The target was a DUF1877 family protein from Bacteroidales.

Target sequence: MGMLGVYMLTDENTMNILSDNDNLFEAVENYGEEKTTISYGIDKLWDGLHFLLTDKSSQEPIEGEPLSEAVVGVHVLDCKSFIAYTAPYEIHTIIKALNEVDIDTLITKMNLSKFRKAKIYPNIWVKKNEEQLKKELKQEFFNLKTFYEKALNSQTGVLVSIY

Starting minibinder sequence: GLDNYYRKAFEKIPEFIAELAAQRPKIEELEVQVAAEEAADEADLGNLVQTDAEEQVDRYNFLSLRLQLRIRAREKYLAQ

A model of the two together, with the target as the first chain:
């Protein structure tokens, strides 16, 4: 069992309803399982993507840095779980930053020993996995960027849960 | 909007502080186990595996970070 990241399109009215529940984690989990919820699973790669984009572990999130906030969310909502929300009016800044990323250069310069020294979750940053990790991180960058574009087009926020 | 999310989260801070404090002794035991596993891993980097002890320590550290961020957010809100 591992810590899996899920992003969900969430308008402010829905977020208000979810936050009224005494157990926010359970409410968000149920919301993510609804067939009508538009969601994106990044699996266990959220920490690696954060490090690729920012040179910092997600344990060192950079408040106000759109590339960090794209991965971990802007507004931390729950202490007992990793839940954060990015409001609709905040989405355009994140998309602009993601559009400026030269992902091919970041992947080409990716250094596995730096990931290991930073203790990036999970403990998989070894040479035998390198080509697969590069492929997956590039794909998840694209998937995340596409997901934020969906949020902008739908005029919704984005809820992230890591559980 | 967002003030409602923060207000509800702020009300739960004392509960979460107590919960993390209760977990601390177990996490300290697991940290000893992780250190031993890391020493063994230095001899064979090609076989790195995320262990159950590493998973539990990592989860605790990420949750502890969330608590610290929540406490800072409350301080910022109260300073207005």
């Amino acid at each position: 069992m591992g810590m899996l990241g899920v992003y969900m399109l969430t308008d402010e009215n829905t977020m208000n309803i979810l936050s009224d529940n005494d157990n926010l984690f359970e409410a968000v989990e149920n919301y993510g399982e609804e067939k009508t919820t538009i969601s994106y699973g990044i699996d266990k790669l959220w920490d690696g993507l954060h490090f690729l984009l920012t040179d910092k572990s997600s344990q060192e999130p950079i408040e106000g840095e759109p590339l960090s906030e794209a991965v971990v969310g802007v507004h931390v909502l729950d202490c007992k779980s990793f839940i954060a929300y990015t409001a609709p009016y905040e989405i355009h800044t994140i998309i602009k930053a993601l559009n400026e990323v030269d992902i091919d250069t970041l992947i080409t310069k990716m250094n596995l020993s730096k990931f290991r020294k930073a203790k990036i979750y999970p403990n998989i940053w070894v040479k035998k996995n390198e080509e697969q990790l590069k492929k997956e991180l590039k794909q998840e960058f694209f998937n995340l960027k596409t997901f934020y574009e969906k949020a902008l087009n739908s005029q919704t926020g984005v809820l992230v849960s890591i559980y | 909007g967002l003030d409602n999310y923060y207000r509800k989260a702020f009300e739960k801070i004392p509960e979460f502080i107590a919960e993390l404090a209760a977990q601390r002794p177990k996490i300290e035991e697991l940290e000893v186990q992780v250190a031993a596993e890391e020493a063994a891993d230095e001899a064979d980097l090609g076989n790195l595996v995320q262990t159950d002890a590493e998973e539990q320590v990592d989860r605790y550290n990420f949750l502890s970070l969330r608590l610290q961020l929540r406490i800072r957010a409350r301080e910022k809100y109260l300073a207005q």

All structures and effects on binding described here were computed, not measured.

The first mutant put tyrosine in place of the binder's Gln50 and aspartate in place of Arg66. Gln50, in a loop, had touched target Tyr121, Pro122 and Asn123; Arg66, on the second helix, had lain against target Val76, Phe82 and Ile83. Where these mutations were made, predicted affinity slipped, and the starting design was kept. No reliable pose emerged, but a short, charged aspartate plausibly suited those nonpolar neighbours poorly.

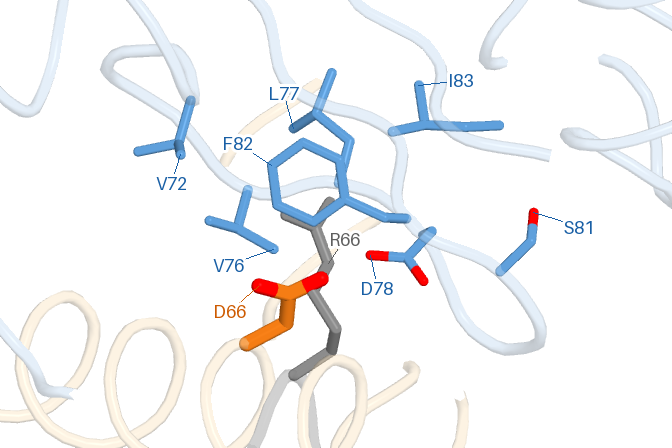
Aspartate (orange, new) in place of binder Arg66 (gray, old), with target residues including Val76, Phe82 and Ile83 in blue. Each close-up shows one of several predicted models, with close polar atoms joined by dashes; the text counts only contacts that most of the models share.

Next came methionine in place of Glu55, a second-helix residue that hydrogen-bonded to target Tyr121 and the backbone of Met3. Binding was evaluated for this mutation, which hurt it badly in the prediction, and it was dropped. With no dependable pose, the cost of losing those bonds could not be separated from a poor fit of methionine itself.

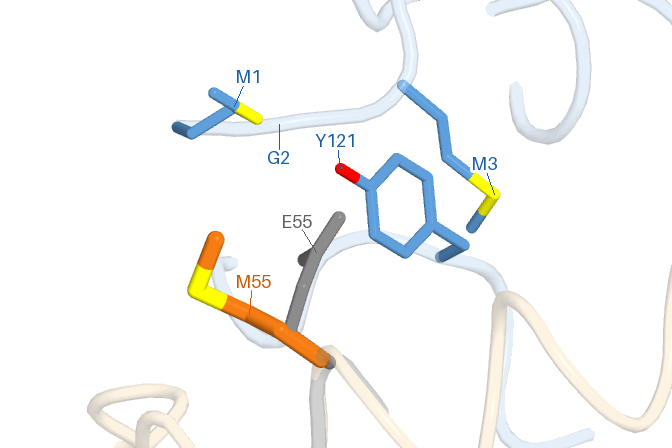
Methionine in place of binder Glu55, laid onto the earlier pose beside target Gly2, Met3 and Tyr121.

The third mutant combined valine in place of Glu55, glutamine in place of Leu65 and tryptophan in place of Arg66. Leu65 had rested on target Gln59 and Pro61. The trio rendered the binder about as potent as before, by prediction, and was not adopted. Val55 met target Met1 and Gly2, Gln65 kept target Gln59, and Trp66 leaned on target Phe82. The glutamate's hydrogen bonds thus seemed dispensable in this combination, although gains and losses may have cancelled.

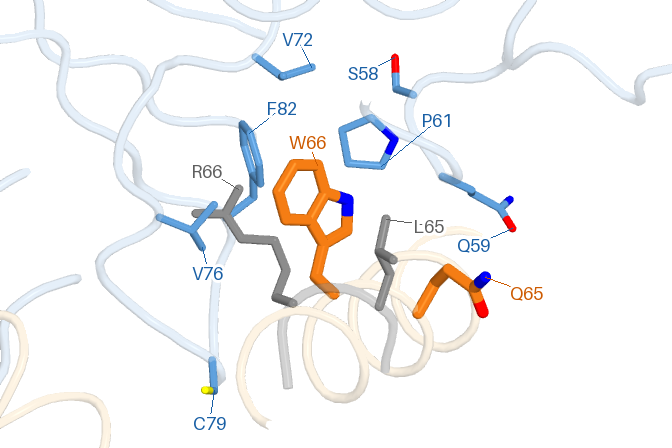
Tryptophan and glutamine in place of binder Arg66 and Leu65, near target Gln59, Pro61 and Phe82.

Tryptophan in place of Glu38 was then joined by valine in place of Phe62 and serine in place of Arg66. Glu38, on the first helix, had paired with target Lys119, while Phe62, on the second, had sat among target Met3, Trp46, Ser58, Gln59 and Tyr121. As a variant of the starting design, this was a weaker predicted binder and was set aside. Its placement was uncertain; smaller side chains at 62 and 66, or the lost salt bridge, could have been responsible.

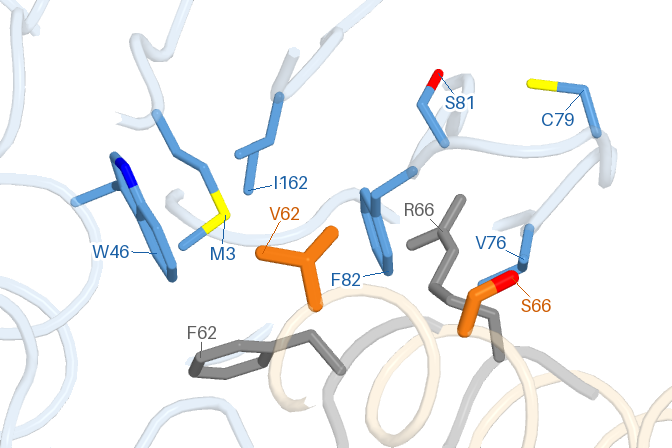
Serine and valine in place of binder Arg66 and Phe62, near target Trp46, Val76 and Phe82.

The fifth mutant had serine in place of Leu65, methionine in place of Arg66 and lysine in place of Leu69. Both leucines had touched target Pro61. Should the binder carry all three, the prediction ran, its affinity would rise sharply, and this became the best design so far. Ser65 hydrogen-bonded to the backbone of target Gln59, and Met66 settled among target Pro61, Val72, Val76 and Phe82. Lys69 formed a salt bridge with target Glu69 and bonded to the target backbone at Gly73 and Val74. A flexible nonpolar residue flanked by polar ones probably matched this hydrophobic patch and its rim, though no single mutation could be credited.

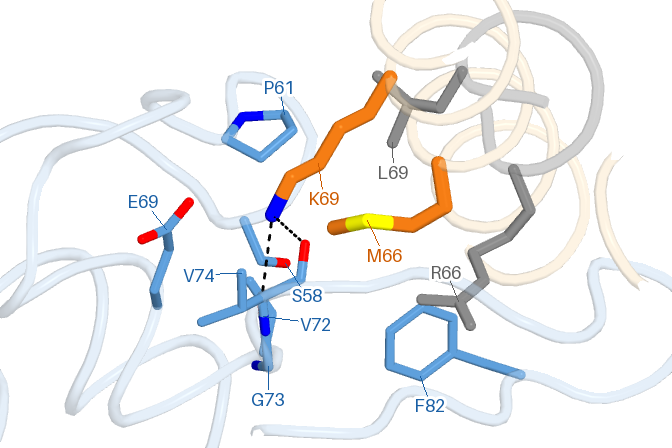
Methionine and lysine in place of binder Arg66 and Leu69, near target Pro61, Glu69, Val72 and Phe82.

On that design, isoleucine was put in place of both Met66 and Phe62, whose ring now contacted target Trp46, Ser58, Phe82 and Ile162. Computed affinity after these mutations was greatly reduced, and neither was kept. Ile62 reached only target Trp46 and Gln59, and Ile66 only target Cys79 and Phe82. Branching close to the backbone, isoleucine probably lacked both the ring's breadth and methionine's reach.

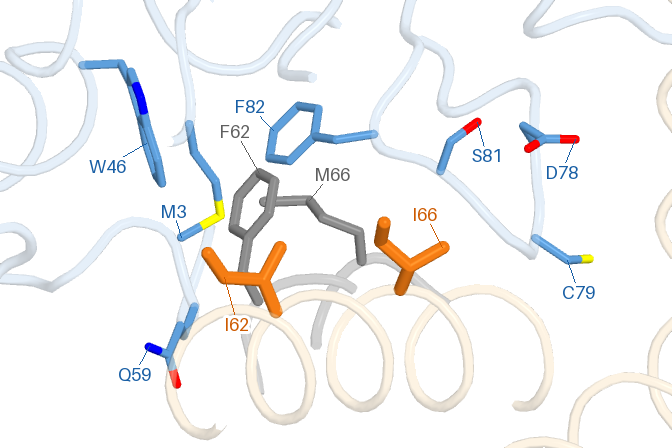
Isoleucines in place of binder Met66 and Phe62, near target Trp46, Gln59, Cys79 and Phe82.

The seventh mutant carried glutamine in place of Tyr6, a first-helix residue lying against target His75. Where this mutation was made, modelled affinity climbed, and it was carried forward. Gln6 still touched that histidine, and the binder's Tyr5 now reached it too. The slimmer side chain may have made room for its neighbour, though so small a contact change explained little.

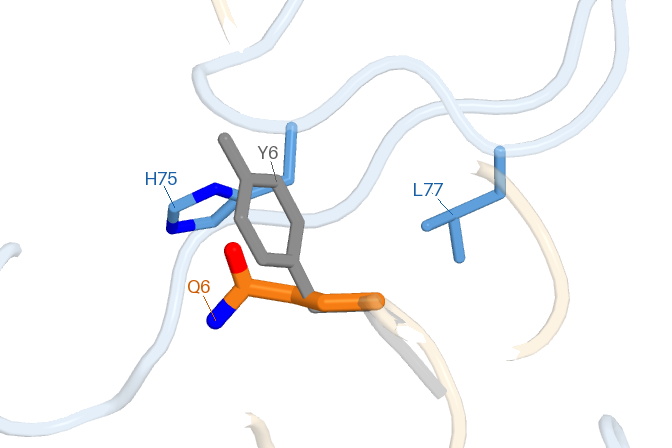
Glutamine in place of binder Tyr6, beside target His75 and Leu77.

Tryptophan in place of Phe16 was paired with proline in place of Leu67. Phe16, on the first helix, had covered target Asp78, Cys79 and Lys80, and Leu67 had met the same cysteine from the second. Binding was modelled for the pair, which hurt it severely, and both were discarded. The pose shifted: Trp16 held target Cys79 and Lys80, but Pro67 made no lasting contact. Proline, lacking a backbone amide hydrogen, probably disturbed the helix, although the larger ring may also have contributed.

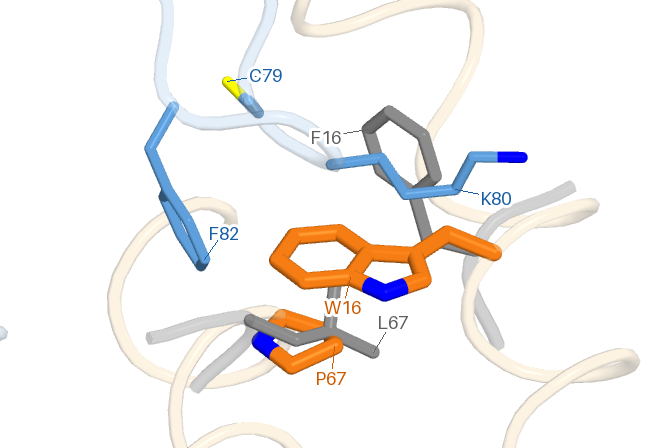
Tryptophan and proline in place of binder Phe16 and Leu67, near target Cys79, Lys80 and Phe82, with the old binder laid onto the new pose.

The ninth mutant had threonine in place of Gln6 and tyrosines in place of Asp58 and Arg72. These had contacted target His75, Tyr121 and Glu63 respectively, the last through a salt bridge. The mutations were expected to leave the binder about as potent as the best design so far, which was retained. Tyr58 spread over target Met3, Trp46, Gln59 and Tyr121 and hydrogen-bonded to Asp47. However, Thr6 lost steady contact and Tyr72 could not pair charges, perhaps offsetting that gain.

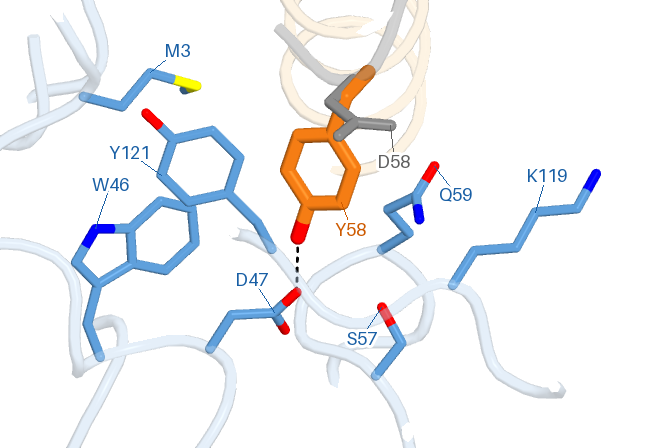
Tyrosine in place of binder Asp58, among target Met3, Trp46, Asp47, Gln59 and Tyr121.

Glutamine was next put in place of both Phe62 and Leu67, removing nonpolar partners of target Trp46, Phe82, Ile162 and Cys79. As a variant of the best design so far, this was a far weaker predicted binder and went no further. It could not be placed reliably on the target. Polar amides were presumably poor substitutes on that hydrophobic surface.

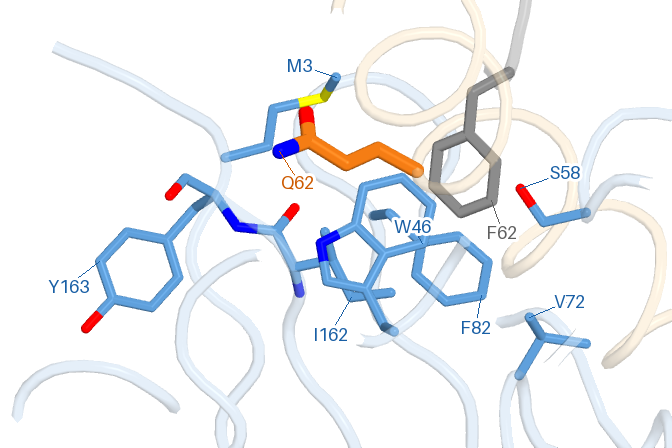
Glutamine in place of binder Phe62, laid onto the earlier pose near target Trp46, Phe82 and Ile162.

The eleventh mutant put phenylalanine in place of Gly46 and leucine in place of Ser65. The loop glycine's backbone had hydrogen-bonded to target Lys128, and the serine to target Gln59. Should the binder carry both, its affinity was predicted to fall steeply, so neither was kept. Each new residue touched the same partner without the hydrogen bond, and Met66 lost target Val72. The missing bonds, or the loss of glycine's backbone freedom, might account for the fall.

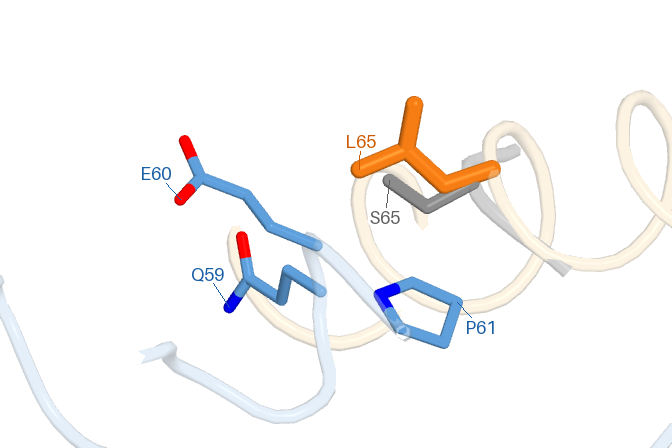
Leucine in place of binder Ser65, beside target Gln59, Glu60 and Pro61.

Arginine in place of Lys8 came with tryptophan in place of Met66 and threonine in place of Arg70. Lys8 had paired with target Asp20, Met66 had filled the hydrophobic patch, and Arg70 had touched target His75 and Val76. Predicted affinity afterwards was essentially unchanged, and the mutant was not adopted. Arg8 kept the salt bridge, Trp66 kept methionine's partners and bonded to the backbone of target Ser58, and Thr70 only grazed the target. The patch apparently had room for a large ring.

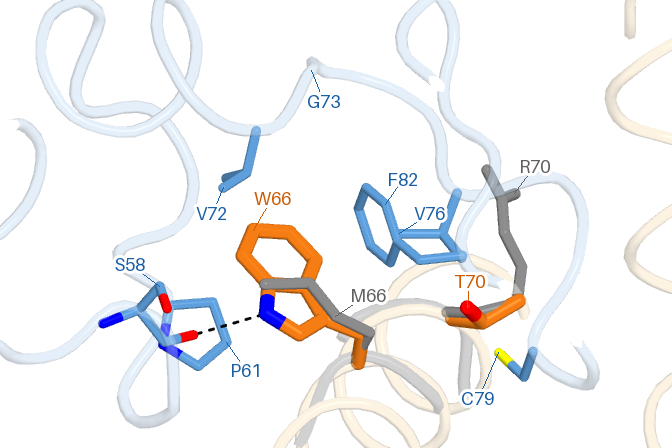
Tryptophan and threonine in place of binder Met66 and Arg70, near target Ser58, Pro61, Val76 and Phe82.

The thirteenth mutant had phenylalanine in place of Glu19 and leucine in place of Arg70. Glu19, on the first helix, had lain against target Lys80, and Arg70 had hydrogen-bonded to the backbone of target Val76. Where these mutations were made, computed affinity climbed, and both joined the best design so far. Phe19 rested on the same lysine and Leu70 on the same valine, while binder Glu15 and Leu63 also packed against the lysine. Nonpolar contact along this stretch may have outweighed the polar bonds lost, among them Lys69's salt bridge to target Glu69.

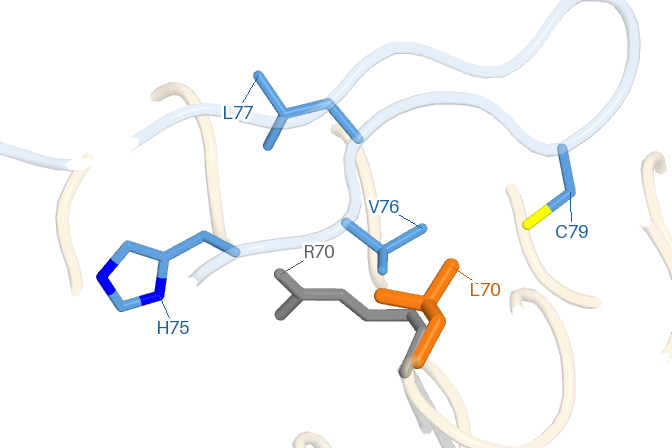
Leucine in place of binder Arg70, near target His75, Val76, Leu77 and Cys79.

Tryptophan was then tried in place of Tyr5, which sat early in the first helix against target Met15, His75, Leu77 and Tyr85. Binding was modelled for this mutation, which neither helped nor hurt appreciably, and tyrosine stayed. Trp5 gained target Glu12, Asn16 and Ser19, hydrogen-bonding to the asparagine, but left His75 and Leu77, apparently an even trade.

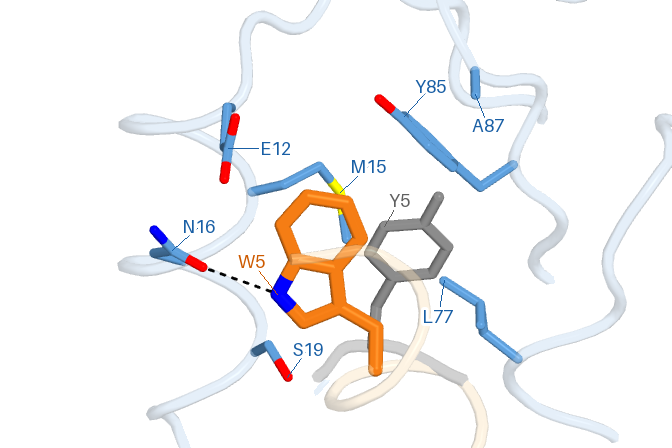
Tryptophan in place of binder Tyr5, among target Glu12, Met15, Asn16, Ser19 and Tyr85.

The fifteenth mutant carried aspartate in place of Asn4, isoleucine in place of Phe19 and glutamate in place of Leu45. These had contacted target Asp20, Lys80 and Arg116 respectively. The prediction suggested that the mutations might leave the binder about equally potent, and they were not retained. Glu45, in the loop, made a salt bridge with the arginine and Ile19 stayed on the lysine, but Asp4 lost the hydrogen bond to target Asp20, possibly cancelling any benefit.

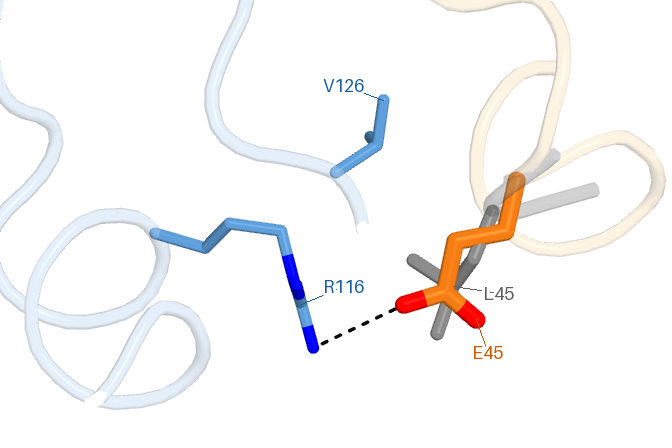
Glutamate in place of binder Leu45, near target Arg116 and Val126.

Glycine in place of Ser65 was combined with glutamine in place of Met66, changing the partners of target Gln59 and the hydrophobic patch. As a variant of the best design so far, this was predicted to bind about equally well and was not adopted. Gly65 merely brushed the target, while Gln66 kept target Pro61 and Phe82 and bonded to the backbone of Ser58. That bond may have compensated for the serine's.

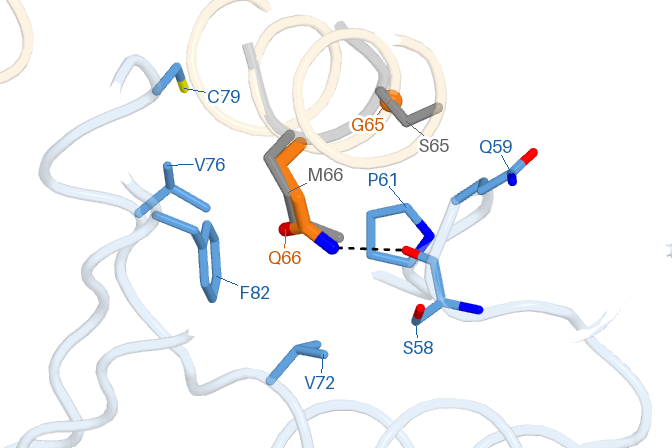
Glutamine and glycine in place of binder Met66 and Ser65, near target Ser58, Gln59, Pro61 and Phe82.

The best design overall was the thirteenth mutant, predicted to bind far better than the start and differing from it by Gln6, Phe19, Ser65, Met66, Lys69 and Leu70.

Final sequence: GLDNYQRKAFEKIPEFIAFLAAQRPKIEELEVQVAAEEAADEADLGNLVQTDAEEQVDRYNFLSSMLQKLIRAREKYLAQ

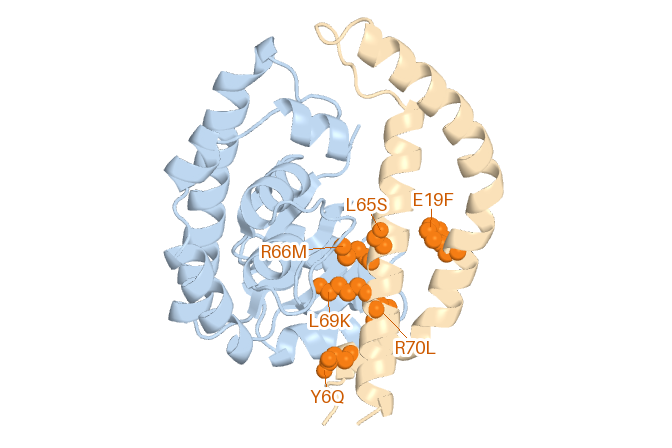
The whole final complex, with the target pale blue, the binder pale orange and side chains that differ from the start as orange spheres.

The predictions favored an interface centred on the binder's second helix, with Phe62 against target Trp46, Phe82 and Ile162, and Leu67 against target Cys79. Every mutant replacing either fared worse, though always alongside other mutations. At binder position 66 they favored a long, uncharged side chain reaching target Pro61 and Phe82: methionine served, and tryptophan and glutamine were tolerated in combinations, whereas aspartate, serine and isoleucine appeared only in weaker predicted binders. Around it, they favored a small residue at 65, lysine at 69 to bond with the target backbone, and leucine at 70 on target Val76.

On the first helix, the predictions favored glutamine over tyrosine at 6, and accepted tyrosine or tryptophan at 5 and a nonpolar residue at 19 against target Lys80. They argued against methionine at 55 and, less directly, against proline in the second helix and the pairing of phenylalanine at 46 with leucine at 65.